Student: The surface this minibinder covers, on a Bacteroidota nucleotidyltransferase, spans helices, strands and loops, mixing hydrophobic patches with charged side chains.

The target sequence is: MPALLTKEIIFKKLESNKSRLVDFGVQEIGLFGSYVNNQATEKSDIDLLVDFQKDKKTLRNYLRIVYFLEDLFDKKVELITKQSLSKHIGPHILKSVEYVSIAD

The 78-residue binder starts as: SREALVRMALSRVKILIKYGLSEKEIIKDGIEALVVDIKPFEPESEKEPTAGLNDEEKFNLASEIVRKAAKKVYKELQ

Computed backbone of the complex, before any changes:
Amino acid sequence: MPALLTKEIIFKKLESNKSRLVDFGVQEIGLFGSYVNNQATEKSDIDLLVDFQKDKKTLRNYLRIVYFLEDLFDKKVELITKQSLSKHIGPHILKSVEYVSIAD
Amino acid sequence: SREALVRMALSRVKILIKYGLSEKEIIKDGIEALVVDIKPFEPESEKEPTAGLNDEEKFNLASEIVRKAAKKVYKELQ
């Protein structure tokens, strides 16, 4: 019964919605975690890394992105900012992440 | 808003668990990360509830939010 959500479908939906994401201040968005590795299950959250346009990083925009993407994918989205990457997880995420460029 | 901070913290905790950090490491990393995300854009953002917090206040807010988020996520894993 569940629709199968794959890495390729996620990227297609992100690319199809670039203008909305630009309006929310997104410069670039990256997929990591189980979906990027094709290991996701029906219970898997979508793990995303966001990079904001200059002067567009706000709590409001963060929340708008999360709600928009959860509605778009009909799945829970775990969204972290590139700014907040730490030495503990940054290298791990950056090694696997696959980006969609949203804004020029 | 506080809702955005709560969502950031929950996401961070869930992701850090996947990378095998201990609960103590997750809380410490999560607080530091949330402080970074609380950092206001220069004074033009006067309406943000986090605007104008000093460093201690930012840390206390981040600590409260991250500890609650960790408690919730670990309870859900039981």

Tutor: Every structure here, and every verdict on whether binding rises, falls or holds, is computed rather than measured. Each step makes binder substitutions in the current lead, the best design so far.

Student: What does Lys18→Asn + Asp29→Asn do?

Tutor: The modelled interface deteriorates. Position 18, in helix 1, loses its salt bridge to target Asp47, and position 29, in helix 2, loses its hydrogen bond to target Ser86. Neither neutral amide replaces those contacts.

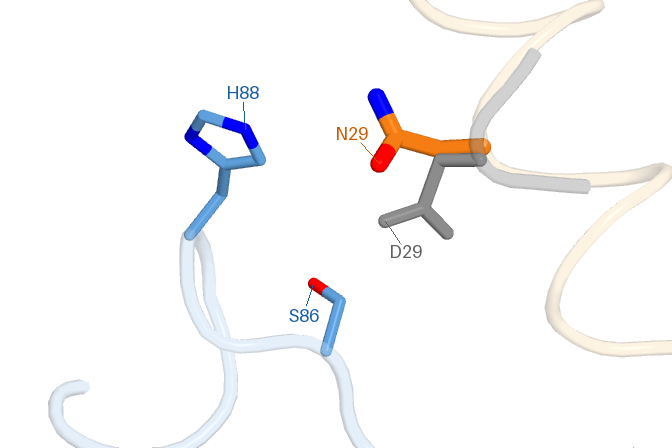
Asp29→Asn is shown with the old side chain gray, the new one orange, and target Ser86 and His88 blue. The close-ups each come from a single predicted structure, whose polar contacts are dashed; the text counts only contacts that most of the models share.

Student: And Glu3→Val + Ser11→Asn, in helix 1?

Tutor: That is expected to hurt. Val3 keeps target Leu63 but loses Tyr67. Ser11 hydrogen-bonds to target Glu78 and the Leu79 backbone, whereas the longer Asn11 bonds to Tyr62, perhaps a poor trade.

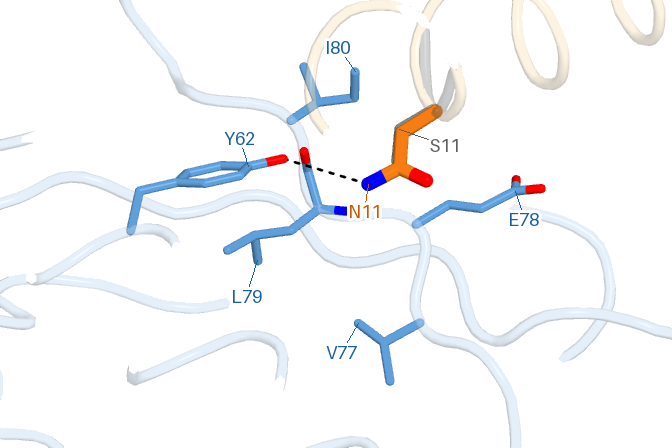
Ser11→Asn appears with target Tyr62, Glu78 and Leu79.

Student: How about Leu21→Phe + Val36→Leu?

Tutor: A predicted loss. In a loop, Phe21 reaches beyond target His88 to Ile89 and His92, but binder Tyr19 loses that Ile89 contact, suggesting competition for space. Leu36, in helix 2, slips away from target Gln83.

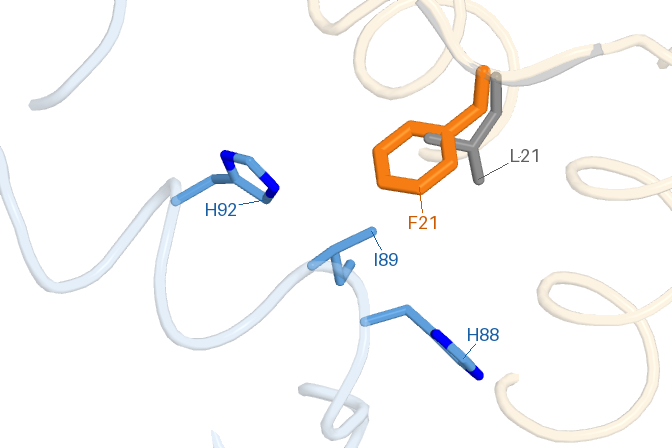
Leu21→Phe is drawn with target His88, Ile89 and His92.

Student: What of Arg12→Phe + Ile15→Leu, in helix 1?

Tutor: The modelled interaction gets weaker. Phe12 rests against target Ser84 but cannot reproduce arginine's hydrogen bonds to it. Leu15 still finds hydrophobic partners, including target Phe32 and Ile80, so the polar losses may matter more.

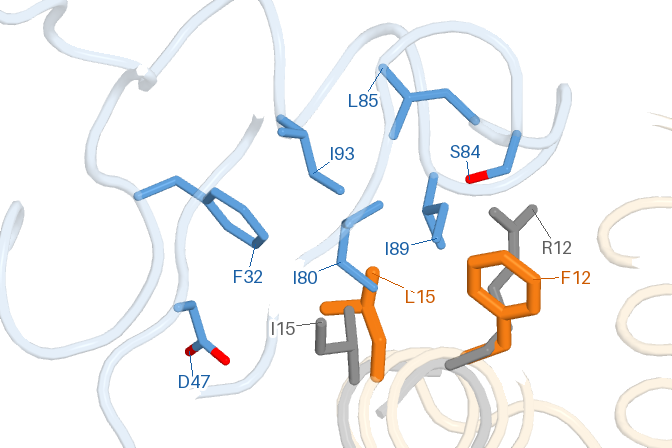
Arg12→Phe + Ile15→Leu appears with target Phe32, Ile80 and Ser84.

Student: And Ser11→Phe + Lys14→Glu?

Tutor: Predicted binding is about level, so the current lead stays. Phe11 exchanges hydrogen bonds for packing against target Phe32, Asp47, Glu78 and Ile80. Glu14 turns a salt bridge with target Glu78 into a like-charge pairing. The effects may cancel.

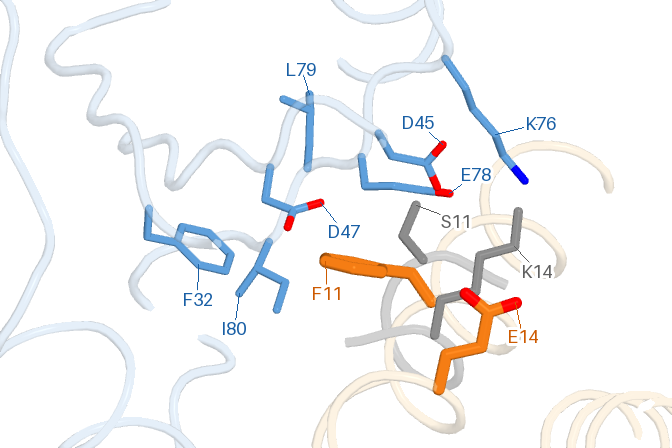
Ser11→Phe + Lys14→Glu is shown with target Phe32, Glu78 and Ile80.

Student: What happens with Met8→Arg + Val36→Phe?

Tutor: The modelled interface deteriorates sharply. Met8, in helix 1, lies against target Leu59 and Tyr62. Arginine bonds to target Thr81 but gives up Leu59, and its charge probably suits this greasy patch poorly. Phe36 loses target Gln83.

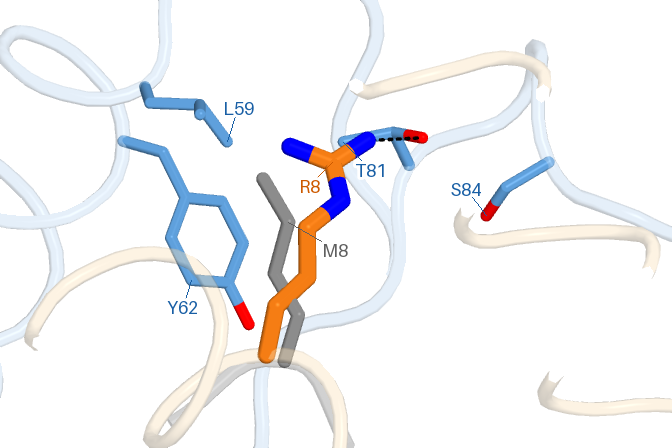
Met8→Arg is drawn with target Leu59, Tyr62 and Thr81.

Student: And Arg7→Lys + Gly30→Ala + Val36→Asn?

Tutor: Together they are expected to hurt. Lys7 retains the salt bridge to target Glu70 and adds packing, while Ala30 makes no lasting contact. The cost may lie in Asn36 leaving target Gln83, or Ser11 losing the target Leu79 backbone.

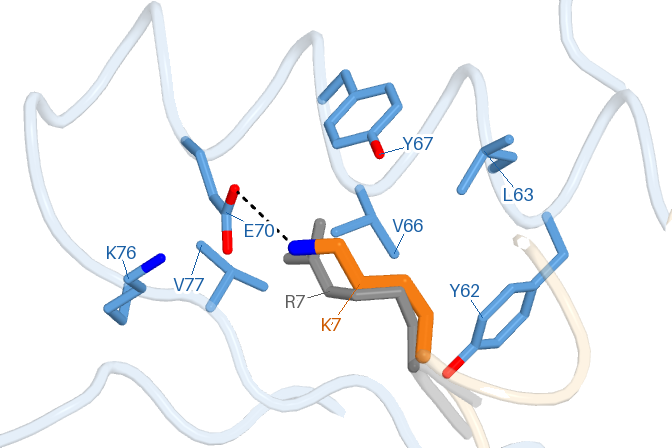
Arg7→Lys appears with target Leu63, Tyr67 and Glu70.

Student: How does Glu3→Gln + Ser11→Asn + Phe41→Gln fare?

Tutor: It brings a large predicted loss. Gln3 still bonds to target Tyr67, Asn11 again switches to target Tyr62, and loop residue Gln41 only grazes the surface. Phe41 has no stable target contact in the current lead, so contacts don't explain the size.

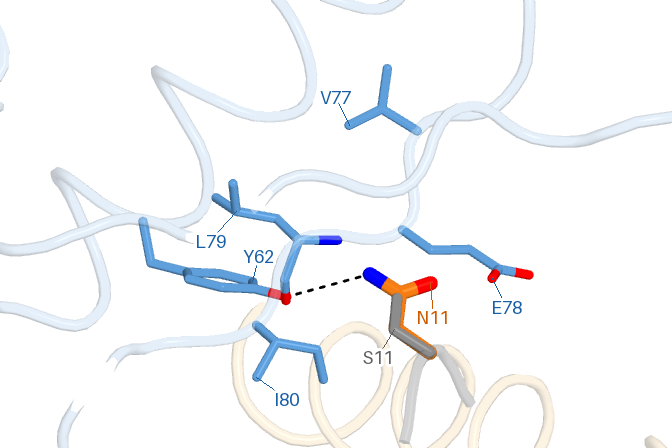
Ser11→Asn is shown with target Tyr62, Glu78 and Leu79.

Student: What about Asp37→Asn + Ile38→Met + Glu48→Asp?

Tutor: The prediction hardly moves, and the current lead stays. Asn37, in helix 2, keeps its bond to target Thr81 but loses Lys57. Met38 makes no lasting contact, and Asp48 leaves target Leu59. The lost contacts seem dispensable.

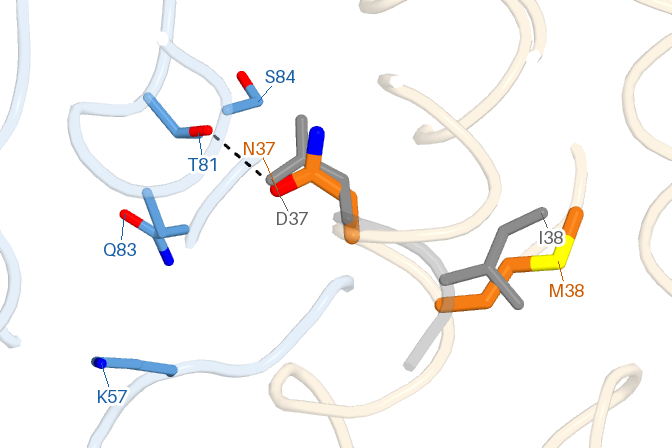
Asp37→Asn + Ile38→Met appears with target Lys57 and Thr81.

Student: And Glu3→Tyr + Asp29→Trp + Glu48→Met?

Tutor: The modelled interaction gets much weaker. Tyr3 loses the hydrogen bond to target Tyr67, Trp29 leans on target His88 instead of bonding to Ser86, and Met48 leaves target Leu59. Bulk apparently cannot replace the polar contacts.

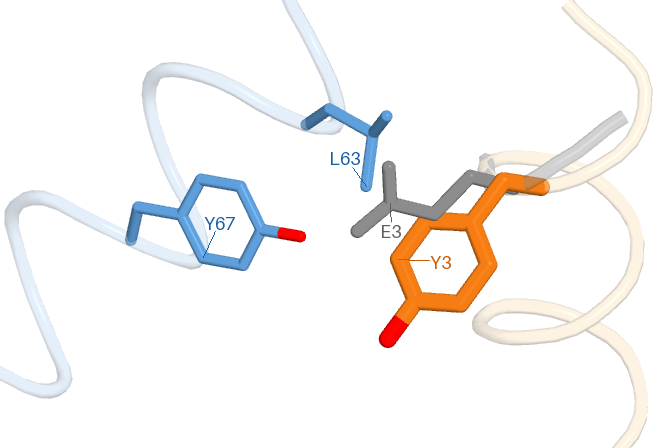
Glu3→Tyr is drawn with target Leu63 and Tyr67.

Student: What does Ile15→Tyr + Leu21→Tyr + Val36→His do?

Tutor: It is expected to hurt badly. Tyr15 keeps target Phe32 but shifts from Glu78 and Ile80 to Ile89 and Ile93, possibly crowding binder Tyr19, which loses its Ile89 contact. Tyr21 and His36 retain their positions' partners.

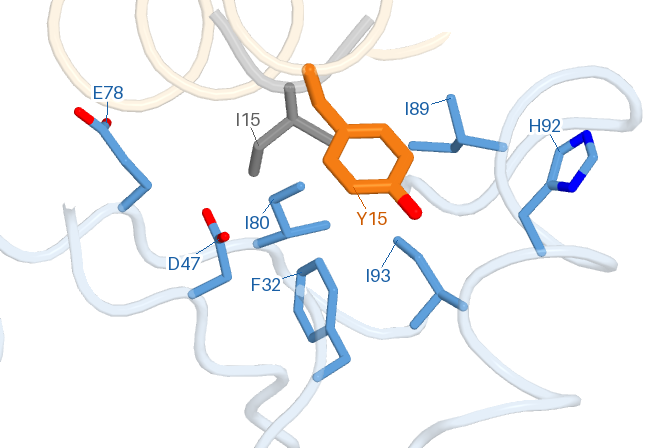
Ile15→Tyr appears with target Phe32, Ile80, Ile89 and Ile93.

Student: And Ser1→Tyr + Asp29→Thr?

Tutor: A large predicted loss. Tyr1, at the chain's start, gains packing with target Leu59, but Thr29 only brushes target Ser86. That hydrogen bond may need aspartate's reach and charge.

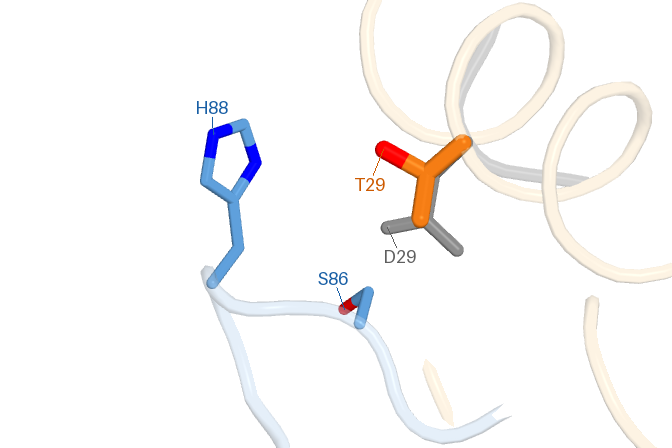
Asp29→Thr is shown with target Ser86 and His88.

Student: How about Lys18→Phe + Ala33→Lys?

Tutor: The modelled interface deteriorates greatly. Phe18 trades the salt bridge with target Asp47 for contact with Gly33. Lys33, in helix 2, reaches target Ser84, Leu85 and Ser86, but may disturb a fit that small alanine allows.

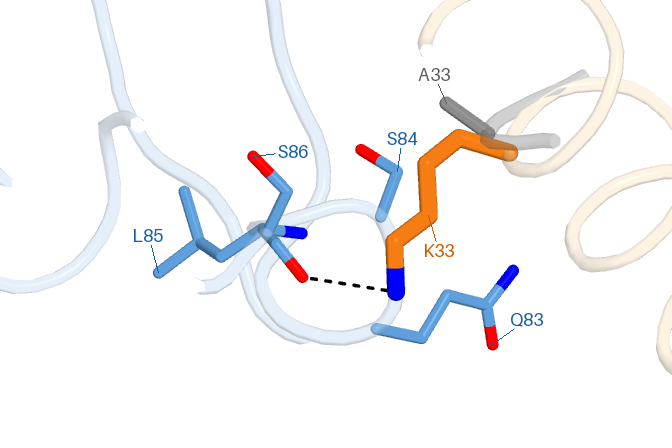
Ala33→Lys is drawn with target Ser84, Leu85 and Ser86.

Student: What of Ser1→Asn + Glu3→Thr + Leu16→Glu?

Tutor: Predicted binding is essentially unchanged, so the starting design remains the current lead. Asn1 stays peripheral, and Glu16 touches target Ile89 as leucine does. Thr3 keeps target Leu63 without Tyr67, suggesting that hydrogen bond is optional.

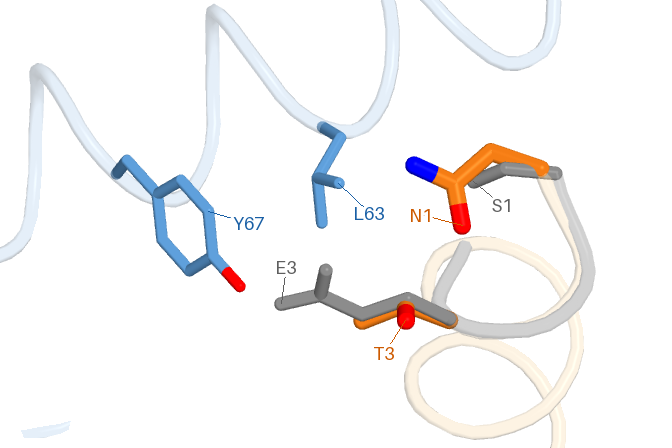
Ser1→Asn + Glu3→Thr appears with target Leu63 and Tyr67.

Student: And Lys14→Arg + Glu25→Gln + Pro40→Glu?

Tutor: The modelled interface improves, and this becomes the current lead. Arg14 keeps the salt bridge to target Glu78 and adds packing, despite nearby target Lys76. Gln25 only skims target His88. In helix 2, where proline has no lasting contact, Glu40 meets target Gln83 and takes over the salt bridge to target Lys57 from Asp37. Neighbouring Phe41 settles against target Phe52 and Thr81. Any of these may contribute.

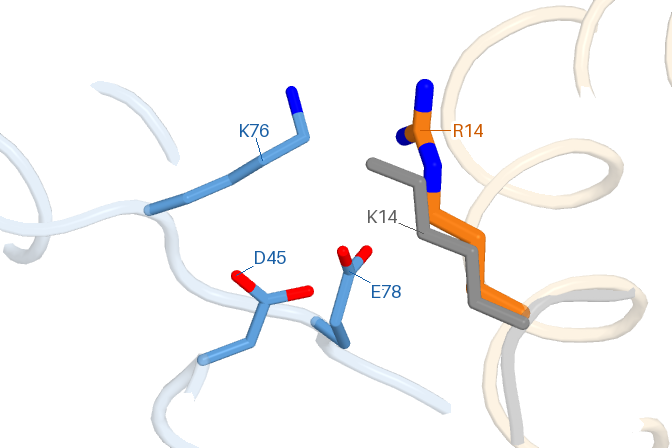
Lys14→Arg is shown with target Asp45, Lys76 and Glu78.

Student: What happens with Leu16→Asn + Glu42→Lys?

Tutor: A predicted gain, and both join the current lead. Asn16 largely withdraws from target Ile89, while Arg12 gains that contact and a hydrogen bond to target Ser86, perhaps using the vacated room. Loop residue 42 bonds to target Lys57 backbone to backbone, which survives the charge reversal.

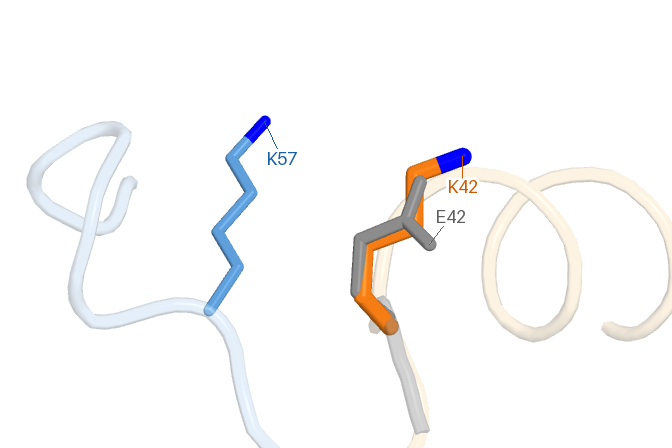
Glu42→Lys is drawn with target Lys57.

Student: And Ala4→Phe + Met8→Phe + Val36→Thr?

Tutor: The modelled interaction gets weaker. Phe4 finds no partners beyond alanine's, target Leu59 and Leu63, and Thr36 adds target Ser84. Phe8 keeps target Tyr62 but loses Leu59, as arginine does, so flexible, nonpolar methionine may span them better.

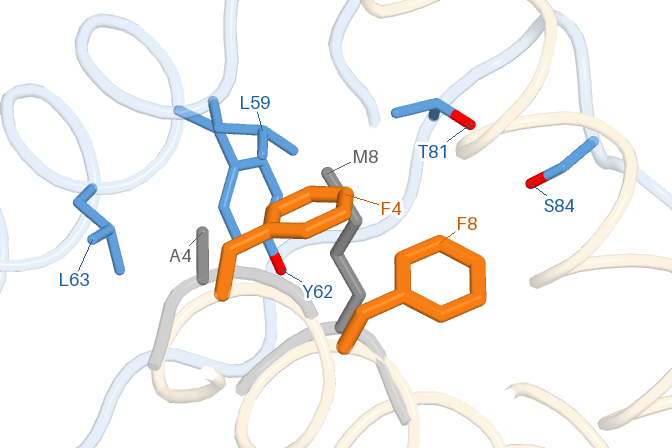
Ala4→Phe + Met8→Phe appears with target Leu59, Tyr62 and Leu63.

Student: How does Ala4→Glu + Arg7→Asp + Pro49→Val fare?

Tutor: It is expected to hurt. Short, acidic Asp7 cannot form the salt bridge to target Glu70. Glu4 loses target Leu59, and Glu3 loses target Leu63 and Tyr67, as though the start of helix 1 loosens. Position 49 stays out of contact.

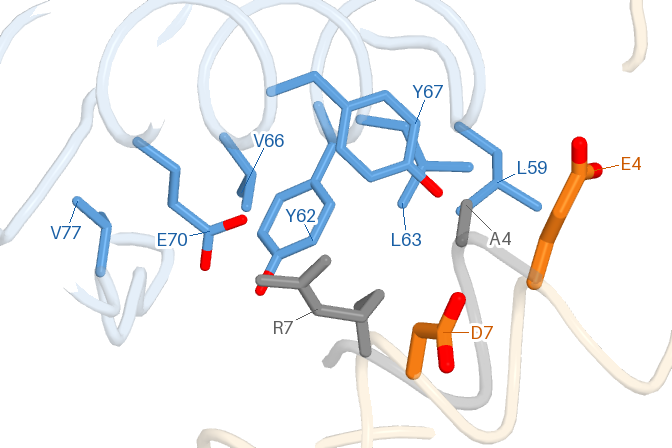
Ala4→Glu + Arg7→Asp is shown with target Leu59, Leu63 and Glu70.

Student: What about Lys18→Trp + Ala33→Thr + Glu44→Lys?

Tutor: The modelled interface deteriorates. Trp18 lies against target Gly33 and Ser34 instead of pairing with Asp47. Thr33 gains packing with target Ser84, but loop residue Lys44 leaves target Thr58, and Arg12 loses target Ser86 and Ile89.

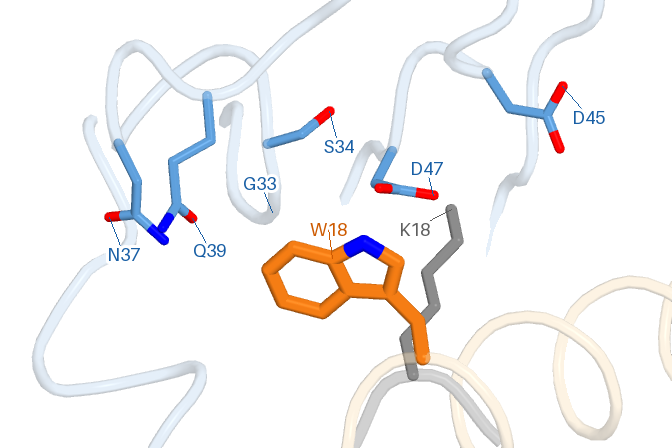
Lys18→Trp is drawn with target Gly33, Ser34 and Asp47.

Student: Which design is best overall?

Tutor: The one carrying Lys14→Arg + Leu16→Asn + Glu25→Gln + Pro40→Glu + Glu42→Lys, a large predicted gain over the start, with a confidently modelled interface.

Its sequence is: SREALVRMALSRVRINIKYGLSEKQIIKDGIEALVVDIKEFKPESEKEPTAGLNDEEKFNLASEIVRKAAKKVYKELQ

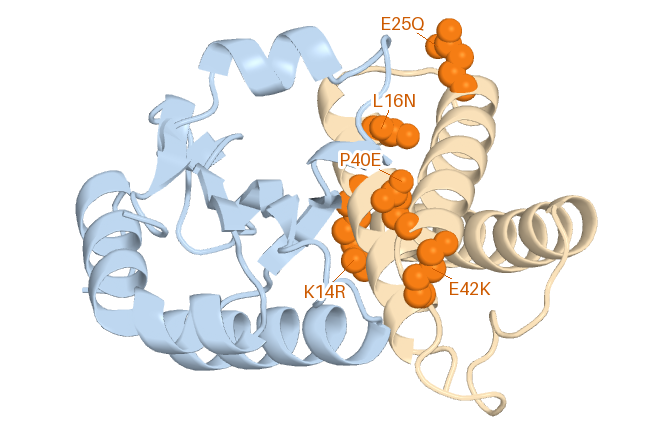
The whole complex shows the target pale blue and the binder pale orange, with substituted side chains as orange spheres.

Student: So what does this target want from a binder?

Tutor: Substitutions always come in groups here, so individual roles are inferred. Along helix 1, the predictions favor nonpolar Met8 against target Leu59 and Tyr62, Ile15 against target Phe32 and Ile80, and aromatic Tyr19 over target Ile89, His92 and Ile93. Positive side chains at 7, 14 and 18 pair with target Glu70, Glu78 and Asp47, respectively.

They also favor hydrogen bonds from Arg12 to target Ser84 and Ser86, and from Asp29 to that same Ser86. Further along, acidic Glu40 meets target Lys57, with Phe41 packed beside it.

The predictions argue against asparagine at 11, acid at 7, aromatic rings at 8, 12, 15 or 18, and replacing Asp29 or Val36. Extra bulk that costs a polar contact generally comes with weaker predicted binding.